# A nanobody against a Leptospira formyl transferase domain protein

The target is a formyl transferase domain protein from Leptospira.

Target sequence: MSKPKIIILTSRKWNEWIANDSEIRNISEPKLIASIEEFKLEALVEFEPEFIFVPHWSFVIPGAIFSKFRTVIFHMTDLPYGRGGSPLQNLIQRGQAKTKISAIECGEGLDTGAVYCKQDLDLYGSAEEIFLRASKVIRSMIVKILVERMEPIPQRGEVTEFKRRKPDESDLTGKKWENGTELYDFIRMLDAPGYPKAFIDLGEFRIELSEVFIKQEGLKGTFEIRKKIL

Starting nanobody, numbered sequentially rather than by an antibody scheme: QVQLQESGGGLVQAGGSLRLSCAASGFPVRYADMGWYRQAPGKEREFVAAILFDGDTYYADSVKGRFTISRDNAKNTVYLQMNSLKPEDTAVYYCAALGLDDWDGYAYWGQGTQVTVSS

The two are predicted to dock like this:
């Protein structure tokens, strides 16, 4: 019996390891697509993958592709709870210490696809640390989907939607903080590569905050000062 | 308020050049994955070029060697230099940016700018 062919589709380096994972290679024939230049319908038709698994992808997935190939995306909520953008930040601001990652069919609707499975994800640490942890959970979900030959089930339950965060919402200036935990959460939830970090403007300069941790008498972290972009 | 404003489109003869600009407001482009897509009449929107937050660039095969994406972080602007234009390049060109959550594709789109290449 030949191993199923799969695609690991990601534009983030921290997910590329999944295509080389020993268990993934034991149960499937994975191919990594890490650039838009490789992501072509003609190449996919020739390769004939059973699944396209998408830990993260910065580009539009064409309807021509997800209509022909079983395309699985991963969303950091217990769907249908928390459909929409900025799921990590919305969860942390609501005081959640844990969530689920939902593996769903990619389709035209925002986070509405049928669910293959869900797995728990702890939300401690920086956004970067959480994304790295999520990558390991996603690898386990891919294994489960393949080994159990899972078929997706339509979402059921009360739909709630998250509002996508805007970059100017990272501004700490003038916000009222009830306690240090709230400020810690605000800084850490924005602390990842490619995110507009929490900031304070100082005239023509912007102070960006990262790498925060709790100390007995407050918070300690890192800052970077750059000329403000207008 | 996050906005993307494209400019620089127009009518040009085949073999000519244009430079498109995408002025971003409300976020620093240096932290975002930025891209250009285009849509010809009766066709689906297609990928043209991208510059990711780490500086890596990507191009569609149909434009590779002719188009160059770049960014100017001081002006918070992304550019698409289009050389050796062909009638097939005629389309509305859209600037796009990834949102904050890193789990979705491009979250913000510009209004588009028309590029018309006459033979």

Nothing here is measured: all structures and outcomes are computed predictions.

## The binder's CDR loops

The starting design is the first reference and has no reliable pose on the target, so its contacts are unknown. Does p.Asp33Leu, in the binder's CDR1, leave predicted binding better or worse?

Prediction: Worse. Leucine replaces a negative charge with a hydrophobic branch, and the pose stays uncertain, so no contact explains the drop.

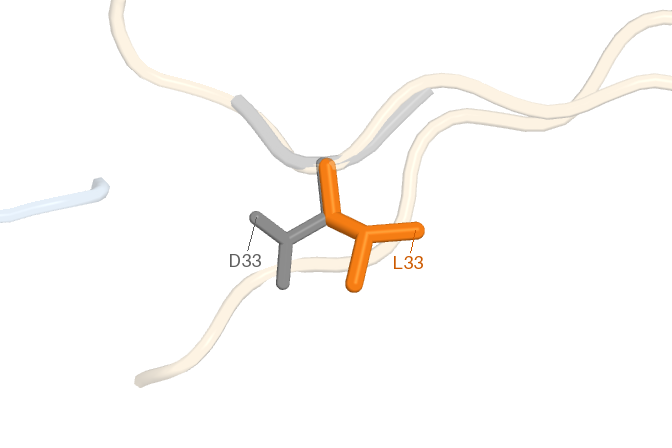
Close-up of p.Asp33Leu with the old binder overlaid on the new pose, the old side chain gray and the new orange; target residues, blue when drawn, are too distant here. In every panel, a dashed line is a polar contact in that particular model; the text counts only contacts that most of the models share.

Is the CDR2 mutant p.Thr57Val expected to bind better than the reference, worse, or the same?

Prediction: About the same, so the reference stands. Valine keeps threonine's branched shape without its hydroxyl, which suggests that the hydroxyl matters little here.

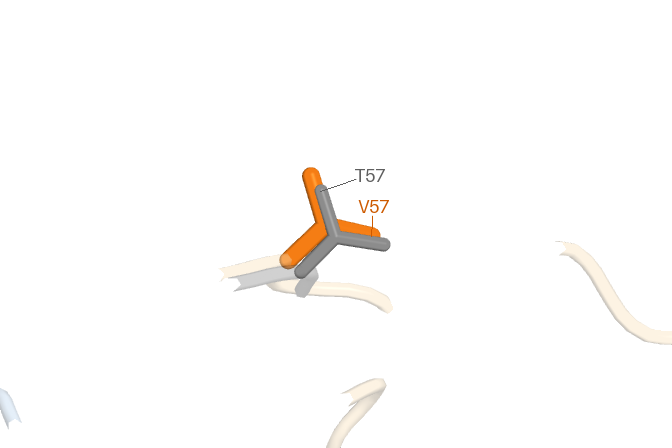
The p.Thr57Val site, with no target residue near enough to draw.

Would p.Leu100Asp, in CDR3, be a gain or a loss for modelled binding?

Prediction: A loss. Aspartate is harder to bury than leucine, but without a dependable pose that explanation is only a guess.

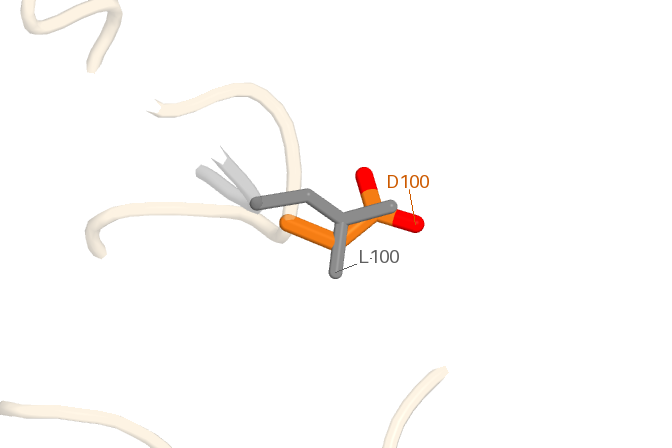
The p.Leu100Asp site, with the old binder overlaid on the new pose and no target residue in range.

Would the CDR2 mutant p.Phe53Glu be predicted to bind more weakly than the reference, or more strongly?

Prediction: More weakly, most likely. The binder's placement remains unresolved, though the aromatic ring may offer a packing surface that glutamate cannot.

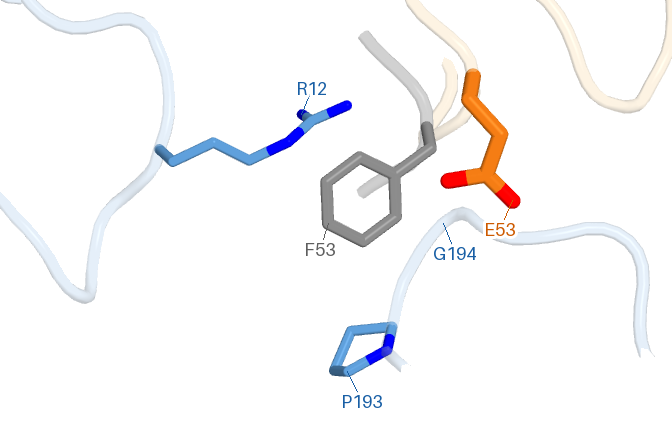
The p.Phe53Glu site with target Arg12, Pro193 and Gly194.

Does p.Asp33Tyr, which puts an aromatic ring in CDR1, make predicted binding better or worse?

Prediction: Worse. No trustworthy pose emerges. Like leucine, tyrosine adds bulk and removes the charge, and either could be responsible.

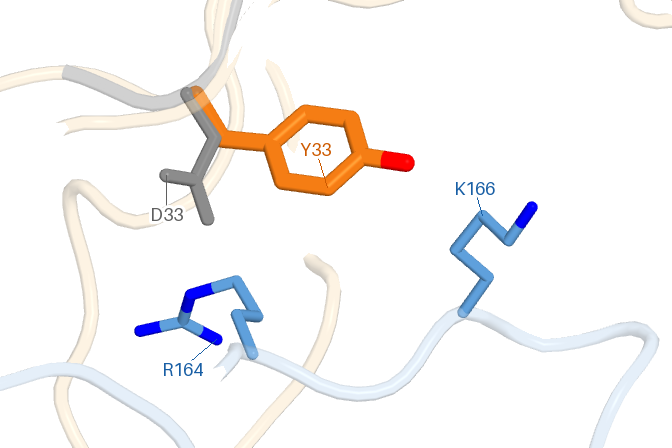
The p.Asp33Tyr site with target Arg164 and Lys166, the old binder overlaid on the new pose.

Is p.Leu52Gly, which strips a side chain from CDR2, better, worse or the same for modelled binding?

Prediction: Worse. Contacts still cannot be assigned, but glycine removes hydrophobic surface and may loosen the loop.

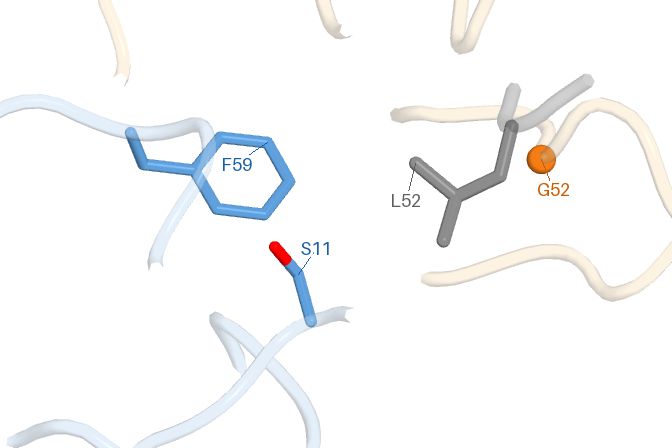
The p.Leu52Gly site with target Ser11 and Phe59.

Would reversing a CDR1 charge with p.Arg30Asp be a predicted gain or loss?

Prediction: A loss. Arginine's reach and positive charge disappear together, and the uncertain pose cannot show which matters.

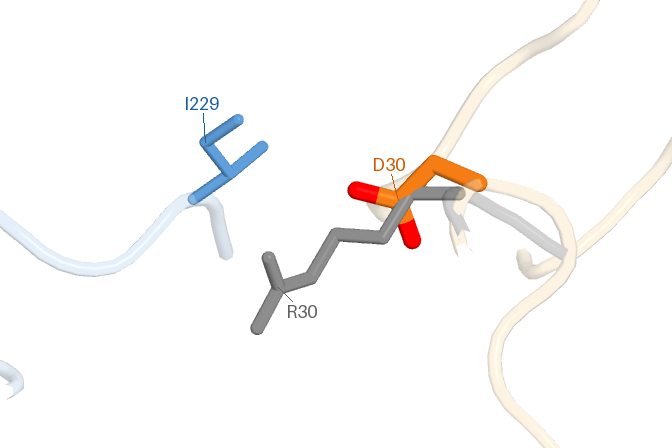
The p.Arg30Asp site with target Ile229, the old binder overlaid on the new pose.

Would p.Leu52Tyr, which enlarges a CDR2 side chain, make expected binding weaker or stronger?

Prediction: Weaker, most likely, with the pose still unsettled. Since glycine also does worse, the position may prefer an intermediate size.

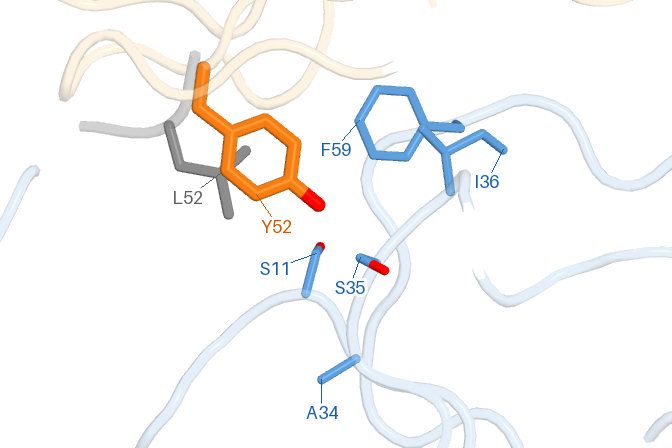
The p.Leu52Tyr site with target Ser11, Ala34, Ser35, Ile36 and Phe59.

Does the still larger ring system of p.Leu52Trp leave modelled binding better or worse than the reference?

Prediction: Worse. There are no reliable contacts to inspect, but hydrophobicity alone seems insufficient to replace leucine.

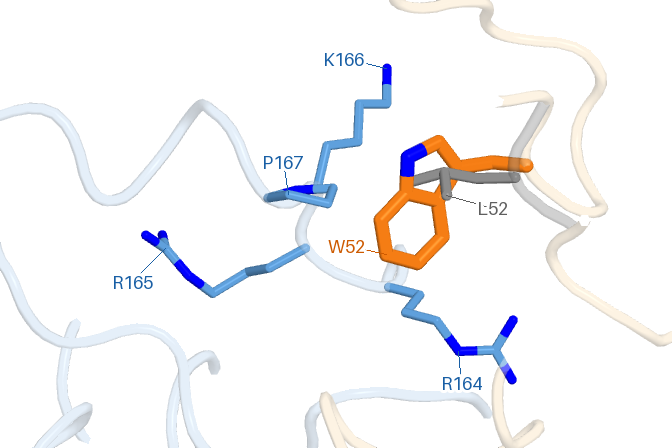
The p.Leu52Trp site with target Arg164, Arg165, Lys166 and Pro167, the old binder overlaid on the new pose.

Is p.Asp33Met, with its flexible side chain in CDR1, predicted to be better, worse or the same?

Prediction: Worse, again without a settled pose. Leucine, tyrosine and methionine differ in shape yet all fall short, suggesting that aspartate's charge or compactness is useful.

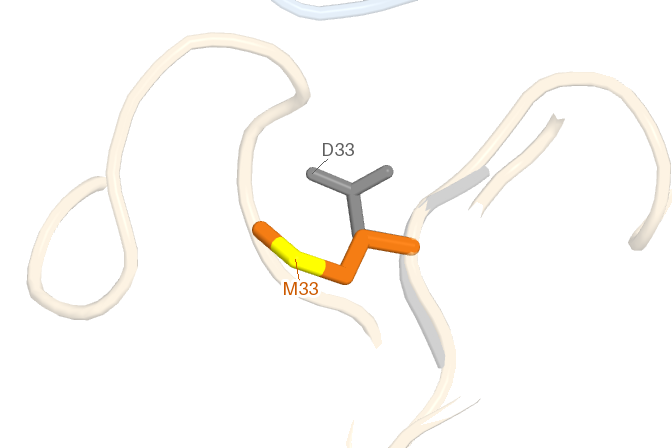
The p.Asp33Met site, with the old binder overlaid on the new pose and no target residue close enough to show.

## The flanks of CDR3

Binder Tyr106, like the rest of the reference, has no assignable contacts. Would p.Tyr106Leu be a gain or a loss for predicted binding?

Prediction: A large gain, and this mutant becomes the reference. The binder now takes a well-defined pose, in which Leu106 only grazes target Leu110 and Arg164. Such light contact does not explain the size of the gain. Removing the tyrosine ring may instead let CDR3 settle against the target.

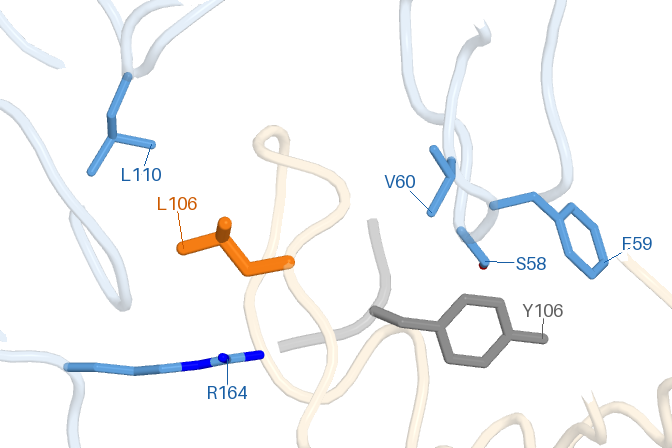
The p.Tyr106Leu site with target Ser58, Phe59, Val60, Leu110 and Arg164.

In this new reference, binder Leu98 rests against target Ser58 and Phe59. Would p.Leu98Gly make modelled binding weaker or stronger?

Prediction: Far weaker, most likely, and the pose becomes uncertain again. Leucine probably supplies important nonpolar packing against target Phe59, whereas glycine would leave a gap and a more flexible loop. Leu98 stays.

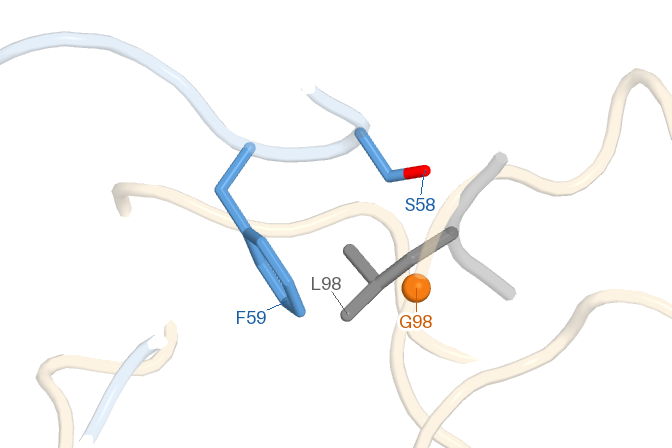
The p.Leu98Gly site with target Ser58 and Phe59.

## CDR2 beside target Ser11 and Phe59

Binder Leu52 makes only light contact with target Ser11 and Phe59. Does p.Leu52Gln leave predicted binding better or worse?

Prediction: Worse, so leucine is kept. Gln52 brushes the same residues and target Arg12, but packing is lost between binder Phe47 and target Phe59, and between binder Asp102 and target Pro87. Together with the glycine, tyrosine and tryptophan mutants, this suggests that a medium-sized aliphatic side chain helps seat the surrounding interface.

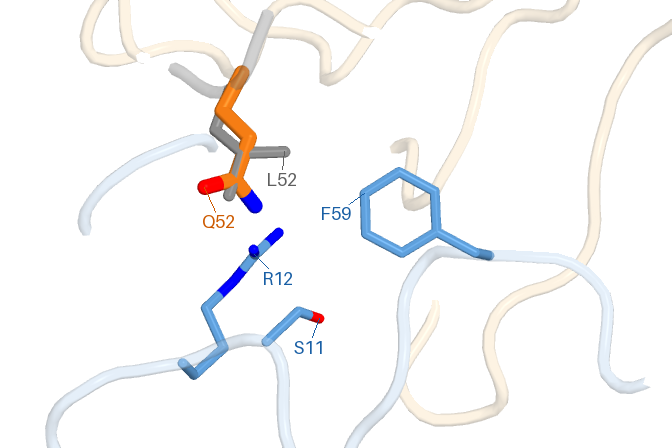
The p.Leu52Gln site with target Ser11, Arg12 and Phe59.

## Central CDR3 and the start of CDR1

Binder Asp104, in CDR3, has no consistent partner on the target. Is p.Asp104Ser expected to bind better than the reference, worse, or the same?

Prediction: Better, and the substitution joins p.Tyr106Leu in the reference. Ser104 hydrogen-bonds to the backbone of target Trp57, although binder Asp102 loses its packing against target Pro87. A small, neutral hydroxyl probably suits this stretch of backbone better than an unpaired carboxylate, which is costly to withdraw from water.

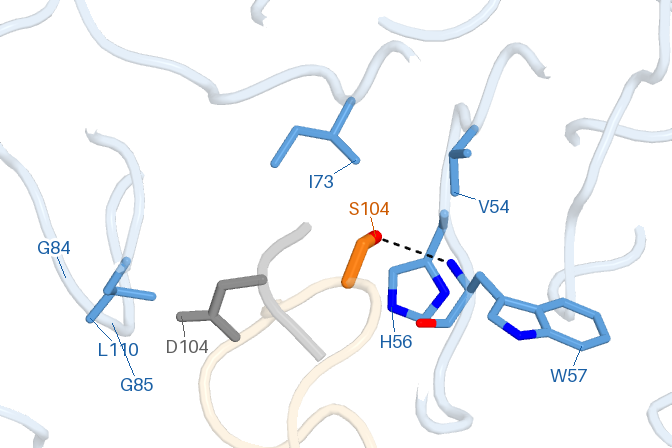
The p.Asp104Ser site with nearby target residues including His56, Trp57 and Leu110.

Binder Asp102 hydrogen-bonds to target Tyr195. Would p.Asp102Asn be a gain or a loss for modelled binding?

Prediction: A loss, so aspartate stays. The Tyr195 bond disappears, and the backbone of Asn102 bonds to target His56. Binder Asp101 trades its backbone-to-backbone bond with target Ser86 for side-chain bonds to that residue, while binder Gly105 loses its backbone pairing with target Trp57 and Phe59. New packing of binder Phe27 against target Pro167 evidently does not compensate. The carboxylate, a stronger hydrogen-bond acceptor than the amide, may hold CDR3 in register.

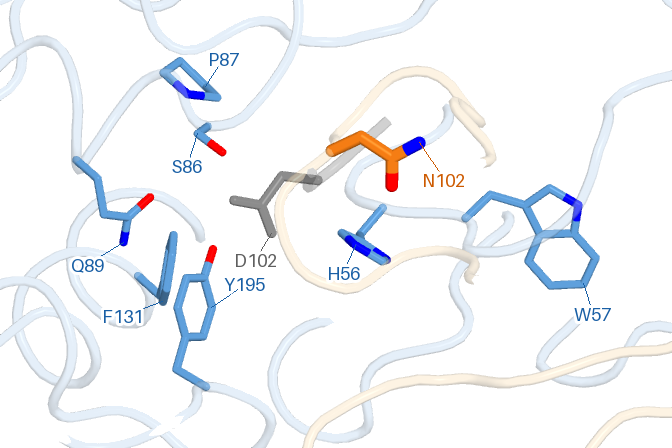
The p.Asp102Asn site with nearby target residues including His56, Trp57, Ser86 and Tyr195.

In CDR1, binder Phe27 just reaches target Arg164 and Pro167. Would p.Phe27Gln make predicted binding weaker or stronger?

Prediction: Weaker, most likely, and the reference is unchanged. Gln27 packs against target Pro167, and binder Asn76 against target Ile229. However, binder Val2 loses its packing with target Arg164, binder Asp102 loses its bond to target Tyr195, and binder Asp101 again switches to side-chain bonds with target Ser86. The phenylalanine ring may support the binder's own loop arrangement, so that replacing it disturbs contacts elsewhere.

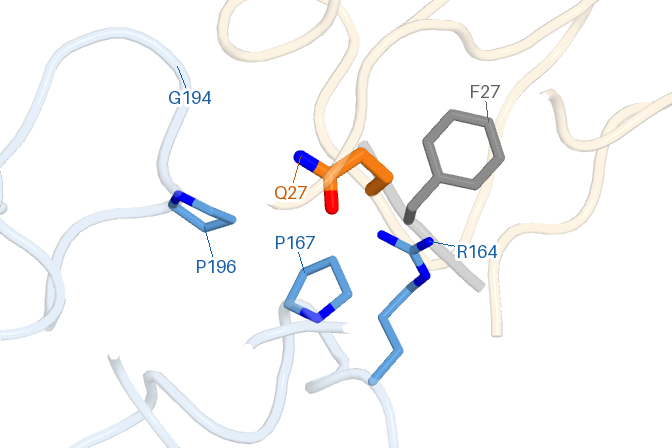
The p.Phe27Gln site with target Arg164, Pro167, Gly194 and Pro196.

In CDR3, binder Trp103 lies against target Leu110. Does p.Trp103Met leave expected binding better or worse?

Prediction: Better, and the substitution is carried forward. Met103 keeps the Leu110 contact and also packs against target Gly84 and Gly85. Binder Arg30 gains contact with target Ile229, while binder Gly105 gives up its backbone bond to target Phe59. Slender, flexible methionine probably follows the surface of these glycines more closely than a rigid indole can.

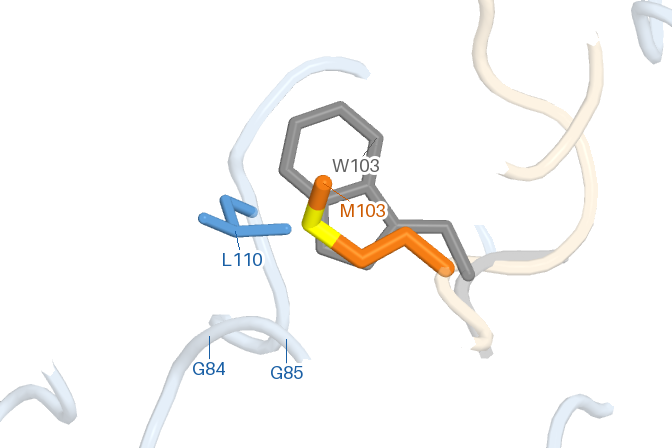
The p.Trp103Met site with target Gly84, Gly85 and Leu110.

## The assembled interface

The best design overall combines p.Trp103Met, p.Asp104Ser and p.Tyr106Leu. It has a confidently modelled interface and is predicted to bind far better than the starting nanobody.

Final sequence: QVQLQESGGGLVQAGGSLRLSCAASGFPVRYADMGWYRQAPGKEREFVAAILFDGDTYYADSVKGRFTISRDNAKNTVYLQMNSLKPEDTAVYYCAALGLDDMSGLAYWGQGTQVTVSS

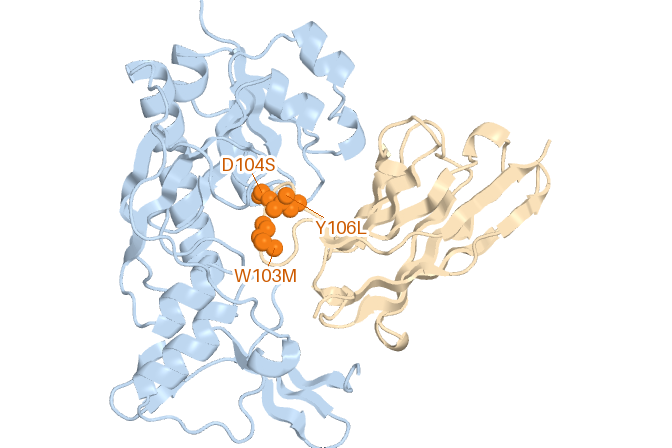
The whole final complex, with the target pale blue, the binder pale orange and the side chains that differ from the start as orange spheres.

## What this target wants from a binder

The predictions favor a CDR3 that fits closely against the target's backbone, with flexible methionine at binder position 103, small polar serine at 104 and leucine in place of tyrosine at 106. They also favor keeping hydrophobic Leu98 against target Ser58 and Phe59, and acidic Asp102 for its bond to target Tyr195.

In the binder's other loops, they favor a short acid at 33, a medium aliphatic side chain at 52 and an aromatic ring at 53. In the final model, binder Asp33 forms a salt bridge with target Arg12 and a hydrogen bond with target Ser58, while binder Phe53 lies against target Arg12, Pro193 and Gly194. These contacts may explain the preferences at 33 and 53, although those mutants lack reliable poses. Binder Phe27, Arg30 and Leu100 each outperform the one alternative tried.

Other modelled contacts remain untested by substitution. Binder Tyr31 covers target Gly194 to Pro196, and framework Tyr37, Phe47 and Trp109 meet the hydrophobic patch at target Phe59 and Val60. Binder Asp61 and Lys64 form salt bridges with target Lys40 and Glu37, respectively.

The predictions argue against glycine at binder position 52 or 98, aromatic rings at 52, glutamine at 27 or 52, acids at 30, 53 or 100, and removing the carboxylate at 33 or 102.